Reading a minibinder's interface with a HAD family phosphatase

The starting design is a helical minibinder of 91 residues. It rests its third and fourth helices against the target, a HAD family phosphatase from Eubacteriales, whose sequence here may be a single domain of the protein.

Target: MKGAIFDMDGTLLDSMQVWVHVGEQYLRNRGIEPEEGLGDVLFPMSMRDGAVYVKERYGLPDSPDTIVTDMDAIVFAAYRDEVLPKPGVAVYLESLKKRGIPMAVATATNRPMVEAALARTGLAGYFKQIFTCTEIGAGKERPDIYLAAAKALGTHPADTWVFEDALYAIKTAKAAGFYTVGLYDETSRNDQEAIAGLADCYVREIQSVPTQDCT

Starting design: SALEKLEEVIEEAEDPDISDEELYEKLKEASEELLKELEEDENVEESDIKFVKKQINYYFKFLKKRIGNPNFRRYIRKIAKSFKDFYKVFR

Every structure and outcome below comes from computer prediction, so effects on binding are plausible estimates rather than measurements.

At one end of the interface, the binder's Glu45, Ser47 and Asp48 gather around the target's Lys98. Nearby, the binder's Phe51, Phe86, Val89 and Phe90 surround the target's Val91, and the binder's Asp85 hydrogen-bonds to the target's Gln207. Farther along, the binder's Phe62, Lys78 and Ile79 lie against the target's Leu84. The binder's Tyr58 meets the target's Arg120 and Thr121, and its Arg66 reaches the backbone of the target's Asp81. Each trial mutates the best design so far and is compared with it.

Trial 1. Q: What happens with Lys78→Asn, in the binder's fourth helix? A: The mutant is far superior by the score and becomes the best design so far. Lysine formed a salt bridge with the target's Asp14 and touched its Leu84. Asparagine keeps the Leu84 contact, adds Pro87 and hydrogen-bonds to the backbone of Pro85, so a short polar side chain seems to suit this target loop. The binder's Arg74 takes over the bridge to Asp14 and its Arg66 gains one with the target's Glu82, although its Ser47 lets go of the target's Lys98.

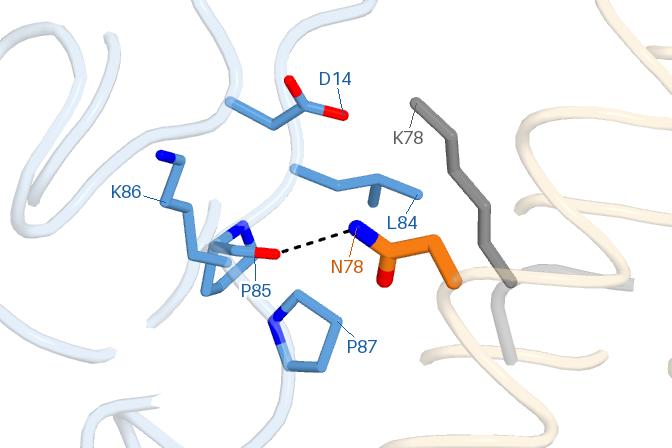
Lys78→Asn beside the target's Asp14, Leu84, Pro85 and Pro87, with the old side chain gray, the new one orange and target residues blue. Dashes in these pictures mark polar contacts in a single prediction; the text goes by what most predictions agree on, which may be fewer bonds.

Trial 2. Q: How does Tyr58→Phe fare in the third helix? A: By the score it is superior, and it is carried forward. Removing the hydroxyl costs a hydrogen bond to the target's Arg120, but the ring now nestles against Leu84 and Thr121 as well as Arg120. A purely nonpolar ring may settle better here. The binder's Ser82 also gains a hydrogen bond to the backbone of the target's Gly88, while its Asn78 switches from the target's Pro85 to Asp14.

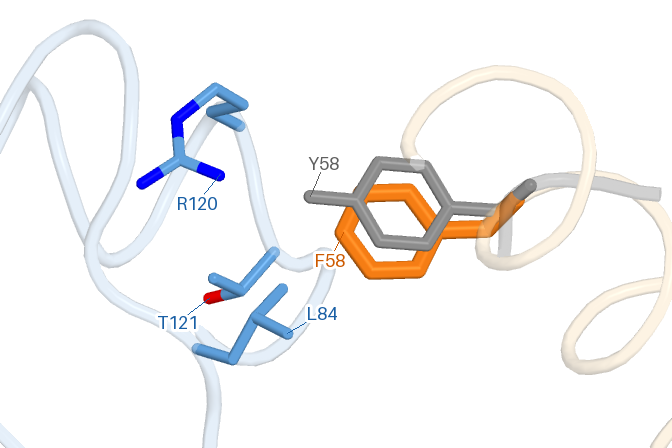
Tyr58→Phe with the target's Leu84, Arg120 and Thr121.

Trial 3. Q: What does Asn69→His do in a binder loop? A: The score is about level, and Asn69 stays. Both side chains only graze the target's Glu82, so the position probably contributes little to the interface.

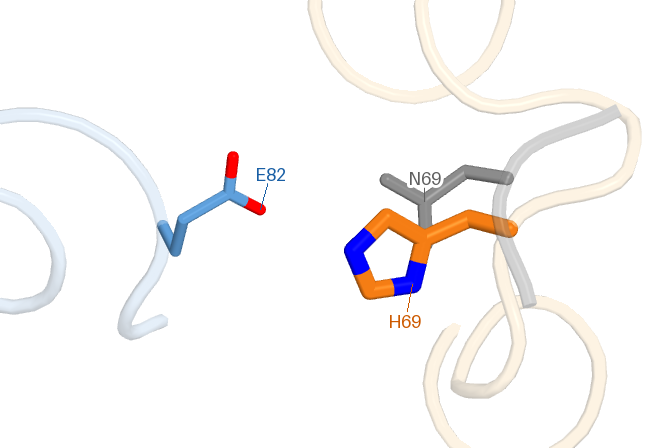
Asn69→His near the target's Glu82.

Trial 4. Q: What follows from Arg74→Leu in the fourth helix? A: This design is far inferior by the score and is dropped. Arginine paired with the target's Asp14, whereas leucine, shorter and uncharged, finds no lasting partner. The binder's neighboring Tyr75 also loses its hold on the target's Glu82 and Leu84, which suggests that the salt bridge helps seat this whole end of the helix.

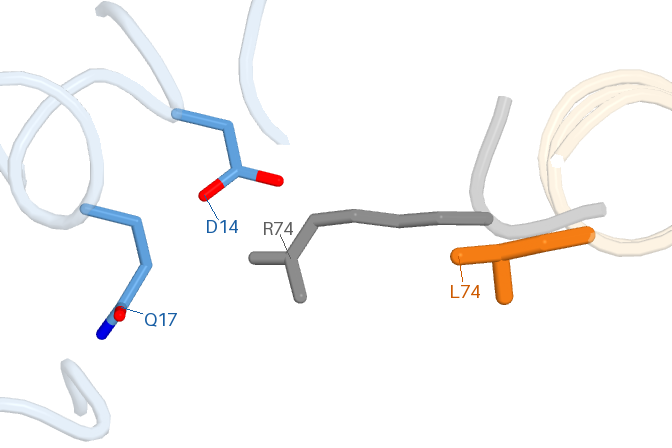
Arg74→Leu with the target's Asp14 and Gln17.

Trial 5. Q: How does the third helix respond to Gln55→Met? A: The score marks it as far inferior, so glutamine remains. Methionine presses against the target's Ala90, which glutamine only brushed, but the binder's Ser82 loses its hydrogen bond to the target's Gly88 backbone. Crowding is possible, though these contacts do not really account for so large a drop.

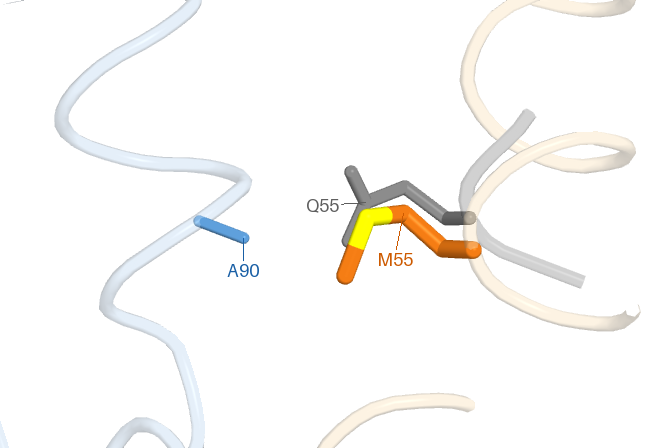
Gln55→Met beside the target's Ala90.

Trial 6. Q: Where does Arg66→Leu, also in the third helix, leave the design? A: It ends up far inferior by the score and is discarded. Arginine hydrogen-bonded to the backbone of the target's Asp81, lay along Glu82 and formed a salt bridge with it. Leucine keeps only the nonpolar contact with Glu82. This acidic patch appears to call for a long, positively charged hydrogen-bond donor.

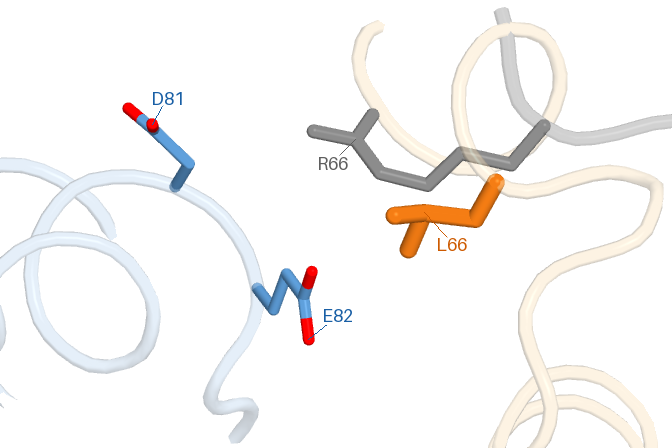
Arg66→Leu with the target's Asp81 and Glu82.

Trial 7. Q: What comes of Phe58→Leu in the third helix? A: Judged by the score, leucine is far inferior, and phenylalanine stays. The ring lay against the target's Leu84, Arg120 and Thr121, while leucine merely skims Arg120, Thr121 and Gly122. Taken with the tyrosine result, this suggests that the site favors the reach and flat face of an aromatic ring, preferably without a hydroxyl.

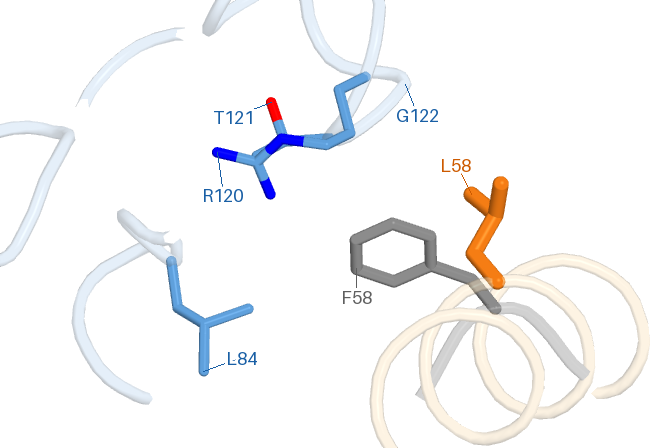
Phe58→Leu with the target's Leu84, Arg120, Thr121 and Gly122.

Trial 8. Q: What is the effect of Phe86→Val in the fourth helix? A: The score hardly moves, and the mutation is not kept. Valine scarcely reaches the target's Val91, on which phenylalanine rested. The binder's Phe90 also slips off Val91, and its Ile79 off the target's Leu84. The contacts do not explain why these losses cost so little.

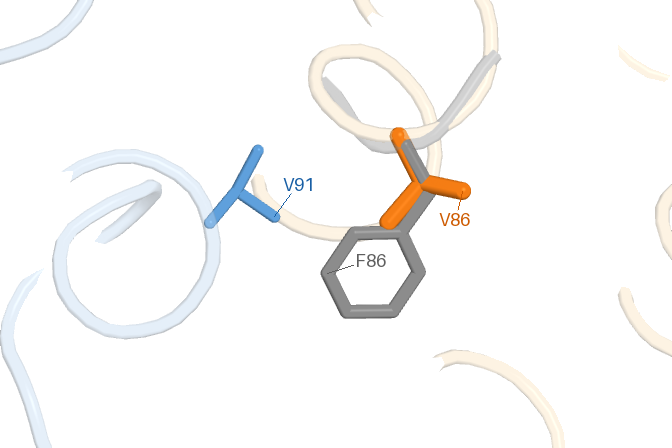
Phe86→Val beside the target's Val91.

Trial 9. Q: How does Asp48→Ile turn out, early in the third helix? A: It proves far inferior by the score and is set aside. Aspartate formed a salt bridge with the target's Lys98; isoleucine touches that lysine but cannot balance its charge. The binder's Glu45 picks up a bridge to Lys98, apparently without making up the loss. At the same time, the binder's Lys81 and Asp85 come away from the target's Pro87 and Gly88, respectively.

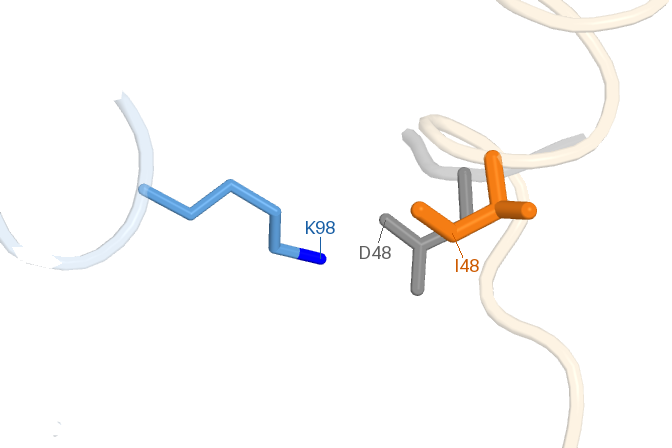
Asp48→Ile beside the target's Lys98.

Trial 10. Q: What does Asp85→Ala bring to the fourth helix? A: The result is far superior by the score and becomes the best design so far. Aspartate hydrogen-bonded to the target's Gly88 backbone and touched Gln207, but it also sat close to the target's Glu205, another negative charge. Alanine keeps only the Gln207 contact. Relief from repulsion, helped perhaps by alanine's preference for helices, likely outweighs the lost bond. The binder's Glu45 again bridges to the target's Lys98, its Asn78 returns to the target's Pro85 backbone, and its Phe58 leaves the target's Arg120.

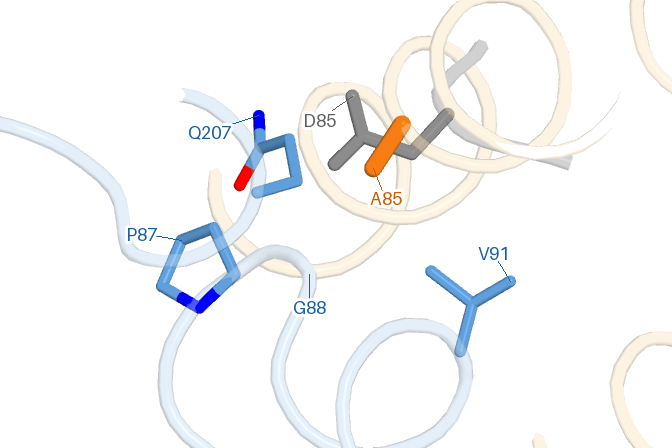
Asp85→Ala with the target's Pro87, Gly88, Val91 and Gln207.

Trial 11. Q: What happens with Phe51→Ile in the third helix? A: The score rates it far inferior, so Phe51 is retained. The ring spanned Ala90, Val91 and Glu94 on a target helix, and isoleucine reaches only Glu94. The binder's Glu45, Phe58 and Asn78 each lose a contact too. A broad aromatic side chain here may steady the placement of the whole binder.

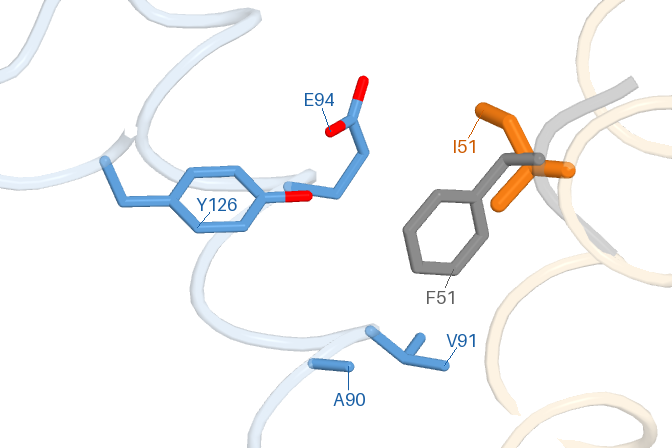
Phe51→Ile with the target's Ala90, Val91, Glu94 and Tyr126.

Trial 12. Q: How does Phe62→Gln compare, farther along that helix? A: The two are roughly equal by the score, and phenylalanine stays. Glutamine still touches the target's Leu84 but no longer its Glu82. The binder's Arg66 trades its salt bridge with Glu82 for a hydrogen bond to that residue's backbone, and approaches the like-charged Arg120 of the target. The binder's Tyr59 and Tyr75 lose contacts as well. The new hydrogen bonds, including one from the binder's Asn78 to the target's Asp14, may compensate.

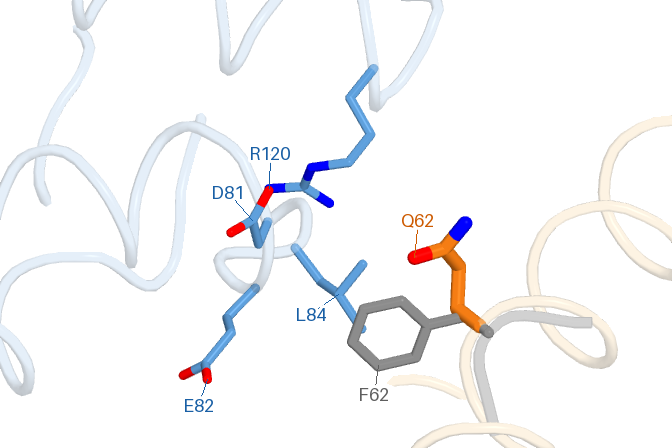
Phe62→Gln with the target's Asp81, Glu82, Leu84 and Arg120.

Trial 13. Q: What about Asn69→Ala, back in the binder loop? A: It is neither superior nor inferior by the score and is not adopted. The faint touch on the target's Glu82 disappears, and a few contacts shift elsewhere. With asparagine, histidine and alanine faring alike, this side chain seems to matter little.

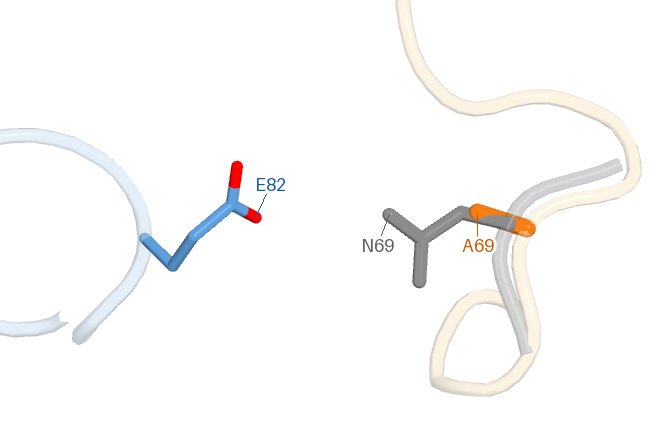
Asn69→Ala near the target's Glu82.

Trial 14. Q: What results from Lys88→Leu, late in the fourth helix? A: The score is essentially unchanged, so lysine remains. Lysine leaned on the target's Gln207, while leucine makes no consistent contact. The binder's Val89 meets Gln207 instead, perhaps filling in. The binder's Ser82 loses its bond to the target's Gly88 without evident cost, so that loss alone is unlikely to explain the result with Gln55→Met.

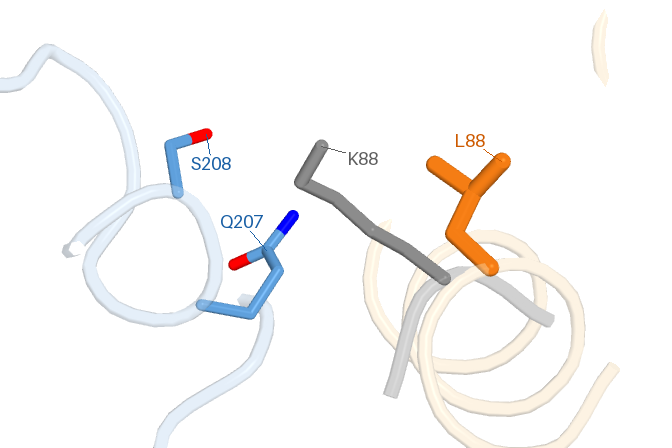
Lys88→Leu with the target's Gln207 and Ser208.

Trial 15. Q: How does Phe86→Val fare now that the binder carries Ala85? A: It comes out about even by the score, and Phe86 stays. Valine again only grazes the target's Val91, this time leaving other contacts intact. Similar results in both settings suggest that this ring adds little to predicted binding.

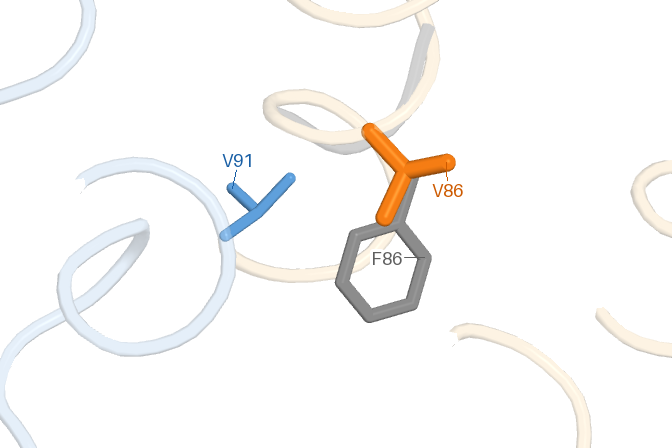
Phe86→Val with the target's Val91.

Trial 16. Q: What does Phe90→Met do near the binder's C-terminus? A: The score barely distinguishes the two, and the best design so far stands. Methionine rests on the target's Val91 just as phenylalanine did, so a flexible nonpolar side chain seems to serve as well as a ring.

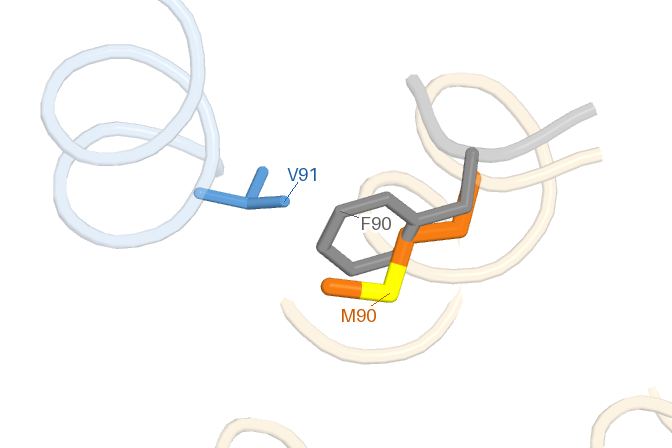
Phe90→Met beside the target's Val91.

Trial 17. Q: How does Tyr59→His work out in the third helix? A: It is about on a par by the score and is not carried forward. Tyrosine touched the target's Leu84, and the smaller histidine has no stable contact. The binder's Asn78 moves its hydrogen bond from the target's Pro85 to Asp14. Several other binder residues still cover Leu84, which may explain the tolerance.

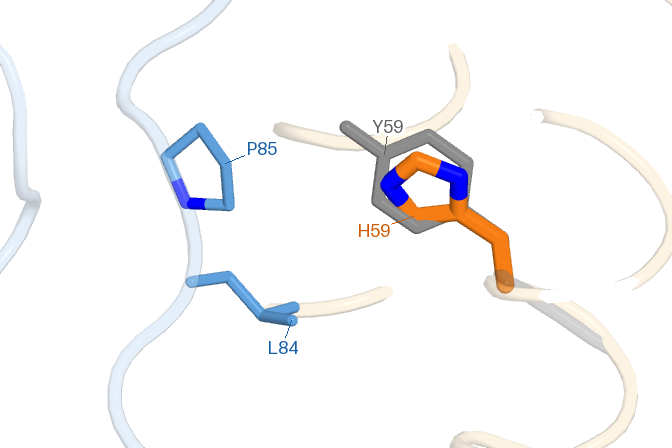
Tyr59→His with the target's Leu84 and Pro85.

The best design overall carries Lys78→Asn/Tyr58→Phe/Asp85→Ala. It is far superior to the start by the score, and its interface is predicted with confidence.

Final design: SALEKLEEVIEEAEDPDISDEELYEKLKEASEELLKELEEDENVEESDIKFVKKQINFYFKFLKKRIGNPNFRRYIRNIAKSFKAFYKVFR

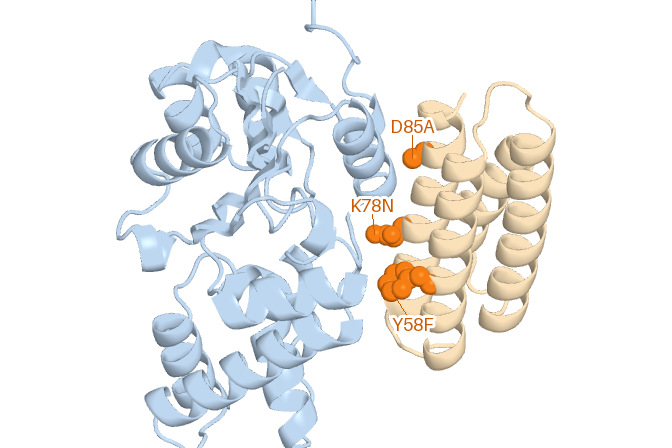
The whole final complex, with the target pale blue, the binder pale orange and the side chains that differ from the start shown as orange spheres.

What, then, does this target want from a binder? The predictions favor aromatic rings at binder positions 51 and 58: phenylalanine across the target's Ala90, Val91 and Glu94, and another against its Leu84 and Thr121. Around these they favor matched charges, with the binder's Asp48 facing the target's Lys98, its Arg66 facing Asp81 and Glu82, and its Arg74 facing Asp14. Along the target's loop from Leu84 to Gly88, they favor compact side chains, polar asparagine at binder position 78 and uncharged alanine at 85. Binder positions 59, 62, 69, 86, 88 and 90 tolerate the replacements tried, one at a time.

The predictions argue against swapping those two rings for branched aliphatic side chains, making those three charged binder residues nonpolar, putting methionine at binder position 55, or placing a negative charge near the target's Glu205.